Side-chain swaps in a minibinder against a bacterial MerR-like DNA binding protein

The binder covers a largely helical surface of a bacterial MerR-like DNA binding protein, where the N-terminal segment and a run of hydrophobic side chains lie among several glutamates. The 93-residue minibinder meets it mainly through its second and fourth helices.

Target sequence: MLSYEDCIGMCELTPEEIEAVAEHEHVPEIVAAELGNYLLNCEDGVLRIRRILLDDIHAAEAAGDRARCLHLKLVLKHFMDNHPDRRAD

Starting binder: SLSKKLKKAIKKIEKAIKKVPDKKLRKQLIEGFNFALEFEDDPEVRKEIEEIAKELEKEKDKLSDEAFAVLVFKLLVRLVRLVVKKYLVAKNN

Folding the sequences together gives this model.
């Protein structure tokens, strides 16, 4: 049986990255997954996703949600490790 | 505004999503479809909604429940992909 987990497993972003994008954009996770896939295939898309994650971190800090802030910092680190900046000329 | 043809297409898609057995996937497909409906004034989005409804109607009695759920997922992703491009333009990113 086709499950939601099967569907997000086919996405280039991890579930945690999808959740963070969805939070920032105020869109459903299925929309965030497709947004992420689109951005990862854009020239500046990795940097835009990095900006999204940083904005989420700053929002968690402003809200005083220390557990969410730590979680998002780990998500950002994982994203950066798996998607190096390719703007070397 | 909605035309009679578009309203029928929307109802057919909603009924098809209800046939998806996985509860969480069904919820995400409904939410993704509702997101796309915010762009229904766009002629390209309206055309895609109508095309999806036609494809689903064509196959609804020919496919197993599992194969139909895969078709619903694929078509809704196609719609969301179209709308994501328009969403990004609207945000002026």
């Amino acid at each position: 049986m086709l499950s939601y987990e099967d569907c997000i497993g086919m996405c280039e972003l991890t579930p945690e990255e999808i959740e963070a994008v969805a939070e920032h954009e105020h869109v459903p996770e299925i929309v965030a997954a497709e947004l992420g896939n689109y951005l990862l295939n854009c020239e500046d898309g990795v940097l835009r996703i990095r900006r999204i994650l940083l904005d989420d971190i700053h929002a968690a800090e402003a809200a005083g949600d220390r557990a969410r802030c730590l979680h998002l910092k780990l998500v950002l680190k994982h994203f950066m490790d798996n998607h190096p900046d390719r703007r070397a000329d | 505004s909605l035309s009679k043809k578009l309203k029928k297409a929307i109802k057919k898609i909603e009924k098809a999503i209800k046939k998806v057995p996985d509860k969480k996937l069904r919820k995400q497909l409904i939410e993704g479809f509702n997101f796309a409906l915010e762009f229904e004034d766009d002629p390209e989005v309206r055309k895609e909604i109508e095309e999806i409804a036609k494809e689903l109607e064509k196959e609804k009695d020919k496919l197993s429940d599992e194969a139909f759920a895969v078709l619903v997922f694929k078509l809704l992703v196609r719609l969301v992909r179209l709308v994501v491009k328009k969403y990004l333009v609207a945000k002026n990113n």

All structures and outcomes here are computed predictions, with nothing measured in a lab. Each variant is made from and compared with the reference, the best design so far.

The first variant combines K24F and G32L in helix 2, where Lys24 rests on target Tyr4 and Gly32 grazes target Pro28, Ile30 and Val31. The predicted loss is large. Phe24 keeps the tyrosine contact and Leu32 presses on target Ile30 and Val31, but binder Asp22 and Gln28 lose hydrogen bonds to the target backbone. Bulk in place of glycine may push these neighbours out of position.

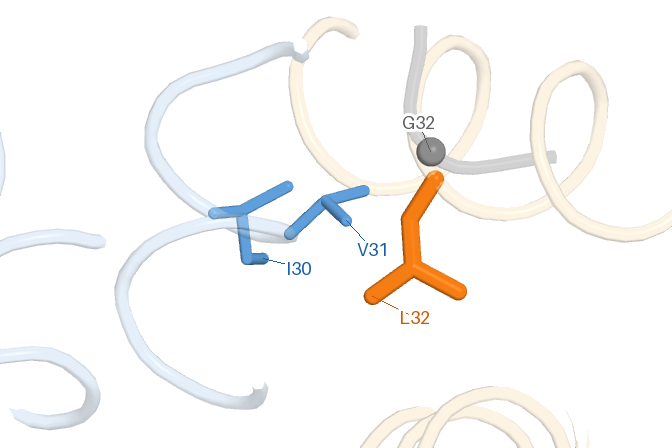
G32L beside target Ile30 and Val31, with the old residue gray, the new side chain orange and target residues blue. Dashes in these pictures mark polar contacts in a single prediction; the discussion ignores those that don't recur across predictions.

K24V comes with Q28N. Both original residues touch target Tyr4, and Gln28 hydrogen-bonds to the backbone of target Glu29 and Ile30. The modelled interaction gets much weaker. Neither replacement holds a steady contact, and the binder shifts on the target. Asparagine's shorter side chain may leave its amide out of reach of the backbone, though the valine could share the blame.

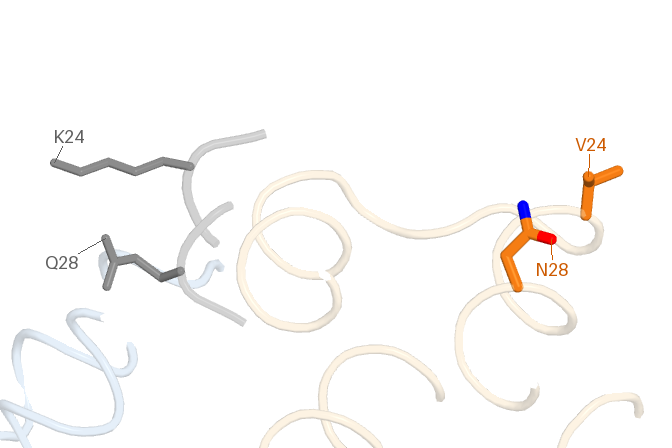
Q28N and K24V, with the old binder laid onto the new pose and no target residue close enough to draw.

In helix 4, V80L and R81K replace a valine lying against target Val31 and Glu34 and an arginine salt-bridged to that glutamate. This variant outperforms in silico and becomes the reference. Leu80 also reaches target Ile30, as do binder Gln28 and Leu29, while Lys81 leans on target Glu34. The longer leucine probably fills the hydrophobic patch better, although its effect is not isolated.

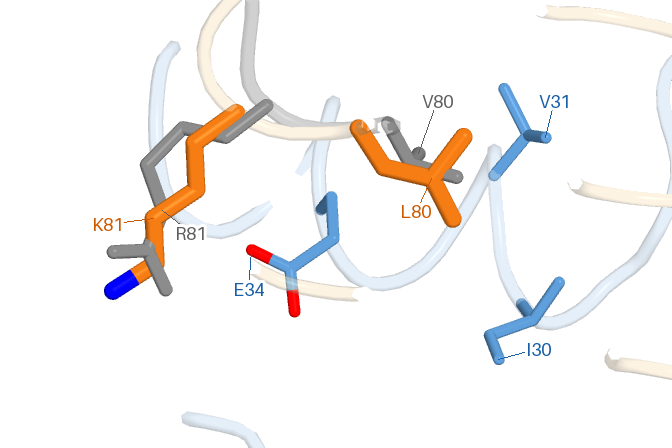
V80L and R81K with target Ile30, Val31 and Glu34.

E31A and F73Y alter a glutamate resting on target Pro28 and a ring contacting target Leu2, Cys7 and Met10. The result is a predicted gain, and both swaps carry forward. Ala31 keeps the proline contact, while Tyr73 keeps the leucine and cysteine but leaves the methionine. These contacts do not explain the gain; removing a negative charge near an acidic surface may help.

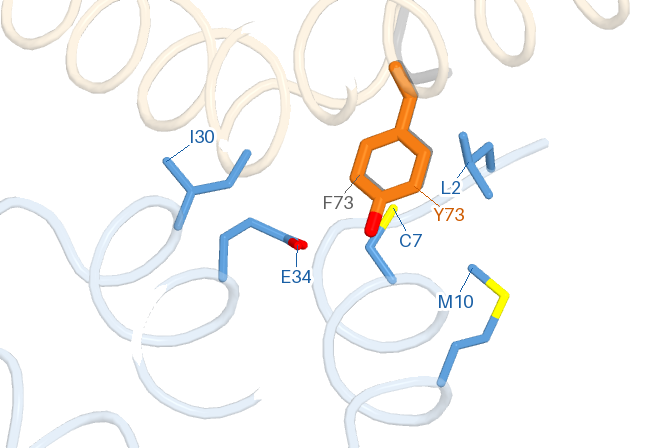
F73Y among target Leu2, Cys7, Met10, Ile30 and Glu34.

K24R is paired with F33L. In this reference, Lys24 touches target Tyr4 and forms a salt bridge with target Glu5, while Phe33 has no lasting target contact. The prediction is essentially unchanged, so the reference stays. Arg24 adds a bridge to target Glu29, perhaps worth little because water competes for such charges. Leu33 remains out of contact.

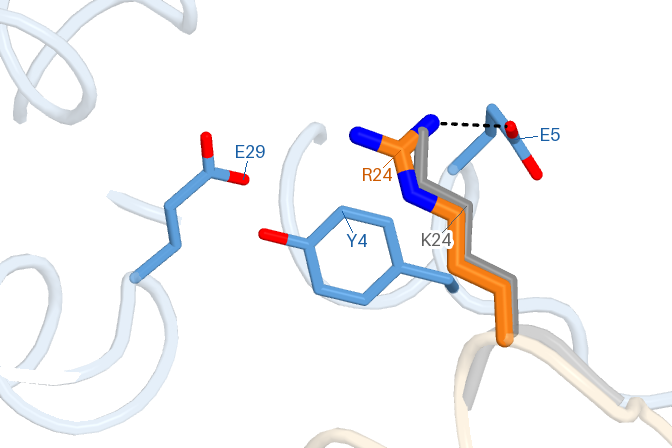
K24R with target Tyr4, Glu5 and Glu29.

Another variant joins K24R to D65E, changing the same lysine and an aspartate with no stable target partner. It performs about as well as the reference in silico and is not kept. Arg24 again bridges both target glutamates, and Glu65 finds nothing to hold.

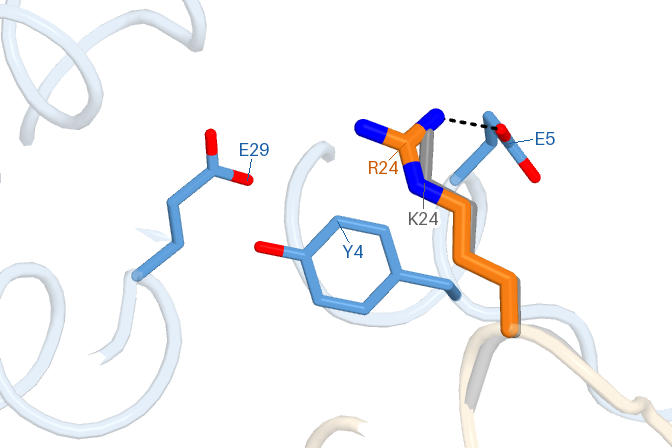
K24R, from the variant with D65E, beside target Tyr4, Glu5 and Glu29.

K24R also appears with E66Y, at a glutamate that just brushes target Met1. There is no clear predicted change, and the reference stands. Arg24 repeats its bridges, and Tyr66 settles against target Met1 and Leu2, while binder Tyr73 loses that leucine. The new packing may simply replace the old.

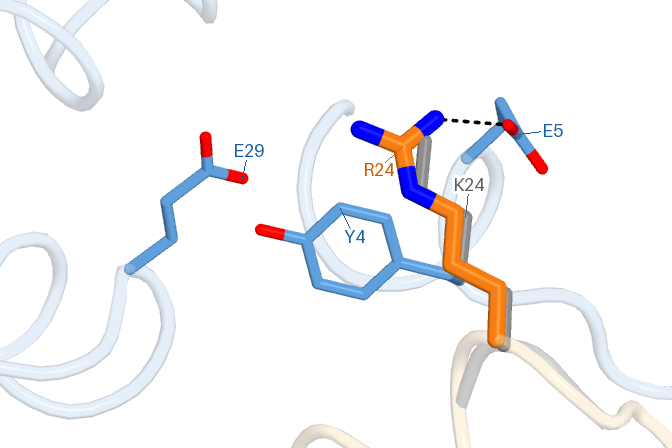
K24R, from the variant with E66Y, near target Tyr4, Glu5 and Glu29.

L80Y and K91L replace the leucine on target Ile30, Val31 and Glu34 and a lysine bridged to target Glu25. The modelled interaction holds level, and neither swap is adopted. Tyr80 loses the valine contact and Leu91 only skims the target, but binder Tyr73 gains target Ile30. Rearranged packing may offset the missing salt bridge.

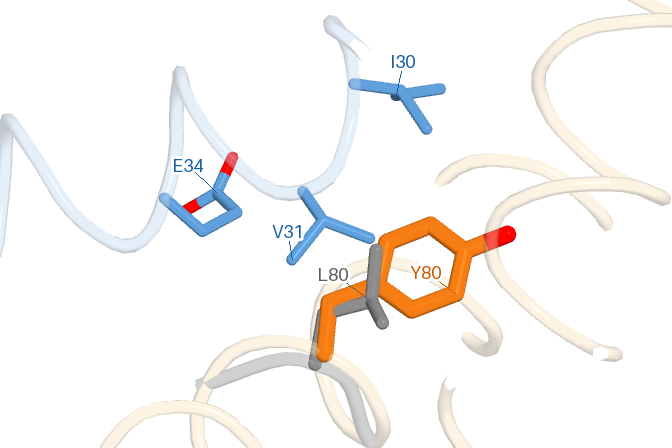
L80Y with target Ile30, Val31 and Glu34.

L25M and Q28R change a leucine nestled among target Leu2, Ser3, Tyr4 and Cys7, and the glutamine bonded to the target backbone. The variant underperforms badly in silico. Both new residues contact only target Tyr4, and the backbone bonds from binder positions 22 and 28 disappear. Longer side chains probably cannot reproduce the close fit here.

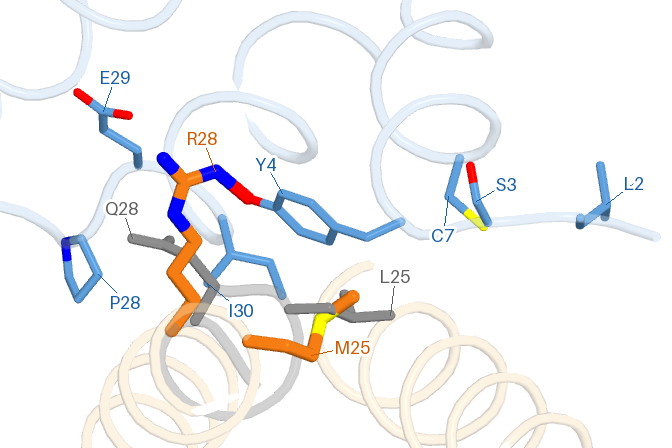
Q28R and L25M among target Leu2, Ser3, Tyr4, Cys7, Pro28, Glu29 and Ile30.

D22S accompanies F35Y. Asp22, in a loop, touches target Ser3 and hydrogen-bonds to the backbone of target Tyr4; Phe35 covers target Val27, Pro28 and Val31. A predicted loss follows. Tyr35 keeps the ring's partners, whereas Ser22 hardly reaches the target. The lost hydrogen bond is a plausible cause, though a hydroxyl on the nonpolar patch could also cost something.

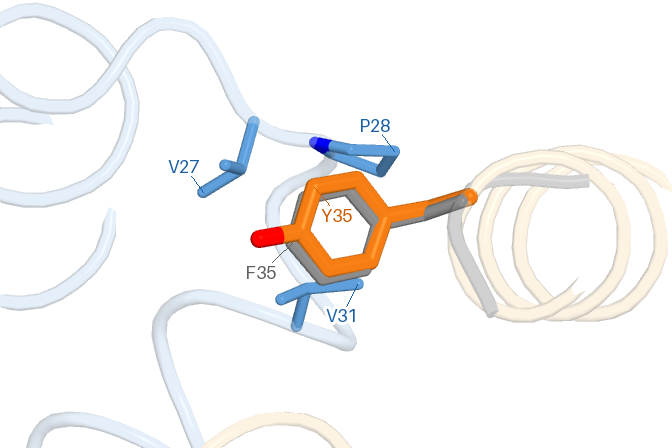
F35Y against target Val27, Pro28 and Val31.

V77R and K81H both concern target Glu34, which Val77 touches and Lys81 now salt-bridges. The computed outcome is a tie, leaving the reference in place. Arg77 takes over the bridge and His81 hydrogen-bonds to the same glutamate, suggesting that it accepts a charged partner from either helical turn.

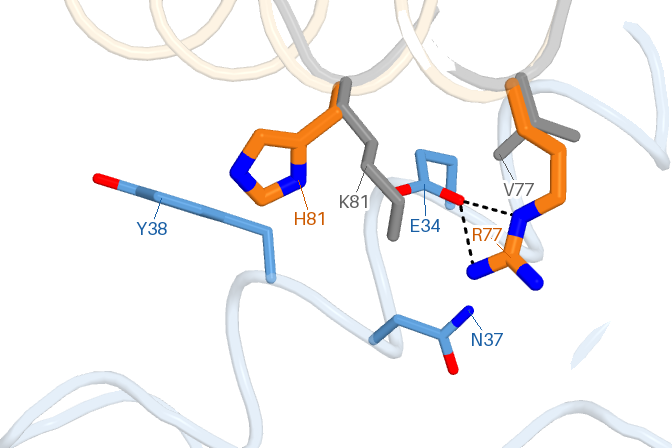
K81H and V77R with target Glu34, Asn37 and Tyr38.

K81Y and L88Y replace that bridging lysine and a leucine lying on target Leu35 and Tyr38. Neither gain nor loss is predicted, and the swaps are set aside. Tyr81 meets target Asn37 and Tyr38, while Tyr88 meets target Tyr38, Leu39 and Arg48. Aromatic packing may compensate for the lost charge pair.

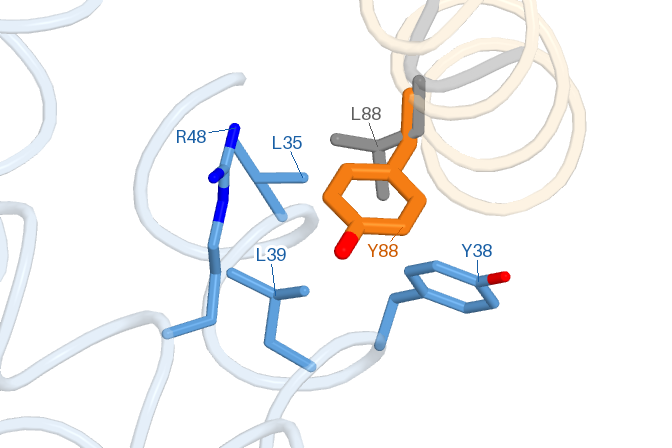
L88Y with target Leu35, Tyr38, Leu39 and Arg48.

K85E and Y87I alter a lysine resting on target Tyr38 and a tyrosine hydrogen-bonded to target Glu25. The modelled interaction gets weaker. Glu85 retains its partner, but Ile87 has no steady contact. Losing the hydroxyl's bond, adding negative charge near an acidic target, or both could be responsible.

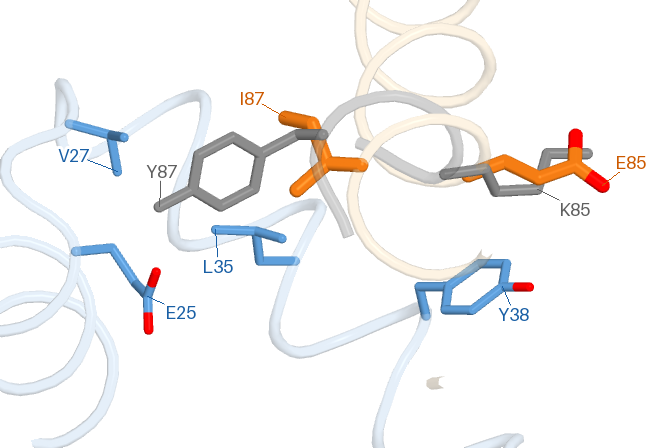
Y87I and K85E with target Glu25, Val27, Leu35 and Tyr38.

F35L and Y73L exchange two rings for leucines, the first on target Val27, Pro28 and Val31, the second on target Leu2 and Cys7. The pair underperforms in silico. Binder Leu35 misses the proline, and although Leu73 keeps its partners, binder Leu25 loses target Cys7 and binder Val77 loses target Glu34. Smaller side chains likely cover these patches less completely.

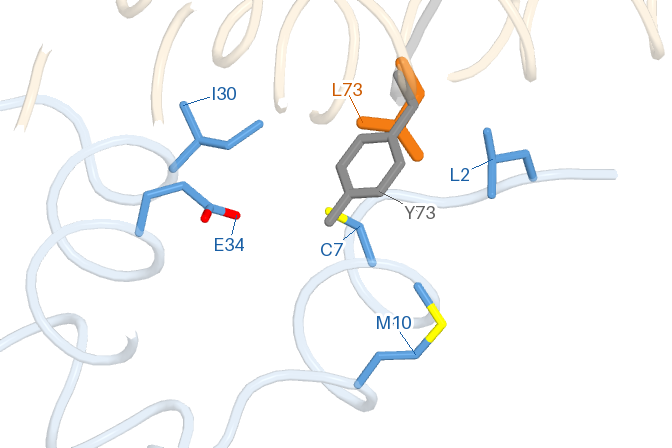
Y73L among target Leu2, Cys7, Met10, Ile30 and Glu34.

D22I and Q28M replace the residues bonded to the target backbone at Tyr4 and at Glu29 and Ile30. This brings a large predicted loss. Ile22 touches target Met1 and Met28 touches target Tyr4, Cys7 and Ile30, while binder Leu25 loses much of its packing. Nonpolar contact apparently cannot substitute for the hydrogen bonds that position this region.

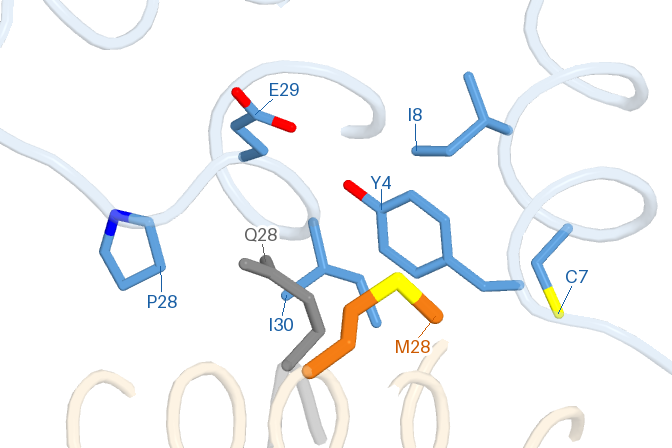
Q28M with target Tyr4, Cys7, Ile8, Pro28, Glu29 and Ile30.

L80V and V84I shorten the leucine on target Ile30, Val31 and Glu34 and enlarge a valine on target Glu34 and Leu35. The modelled interaction weakens. Ile84 adds target Tyr38, but Val80 no longer reaches target Ile30, and binder Lys81 loses its salt bridge. Reach at position 80 seems to matter, since leucine and tyrosine both span that gap.

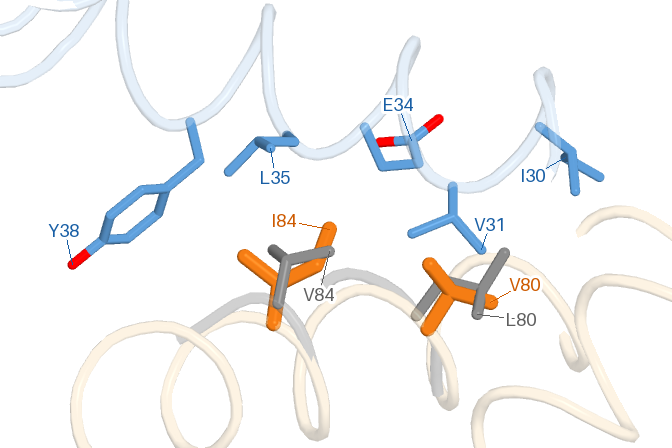
V84I and L80V with target Ile30, Val31, Glu34, Leu35 and Tyr38.

The best design overall carries E31A, F73Y, V80L and R81K. It outperforms the start in silico, and its interface is predicted with confidence.

Final binder: SLSKKLKKAIKKIEKAIKKVPDKKLRKQLIAGFNFALEFEDDPEVRKEIEEIAKELEKEKDKLSDEAFAVLVYKLLVRLLKLVVKKYLVAKNN

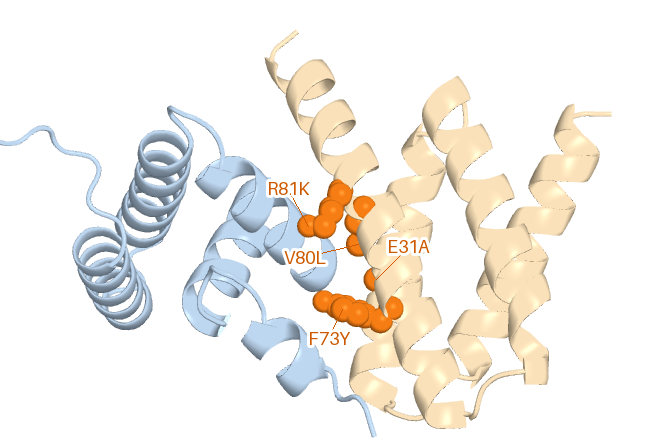
The whole final complex, with the target pale blue, the binder pale orange and side chains that differ from the start as orange spheres.

The predictions favor a binder that grips the target backbone through Asp22 and Gln28, with Leu25 tucked against the target's N-terminal segment. Every variant replacing Gln28 shows a large predicted loss, though paired swaps leave individual contributions uncertain. They also favor aromatic rings at binder positions 35 and 73, a side chain at 80 long enough to reach target Ile30, and a hydrogen-bond donor such as Tyr87 facing target Glu25. Alanine suits binder position 31, at least alongside Tyr73.

Salt bridges look more negotiable: an extra one from binder position 24 brings no predicted gain, and those from 81 and 91 can be traded for other contacts. The changes to avoid are those that disturb the backbone hydrogen bonds or shrink the hydrophobic contacts, and possibly added bulk at binder Gly32 or negative charge at binder position 85.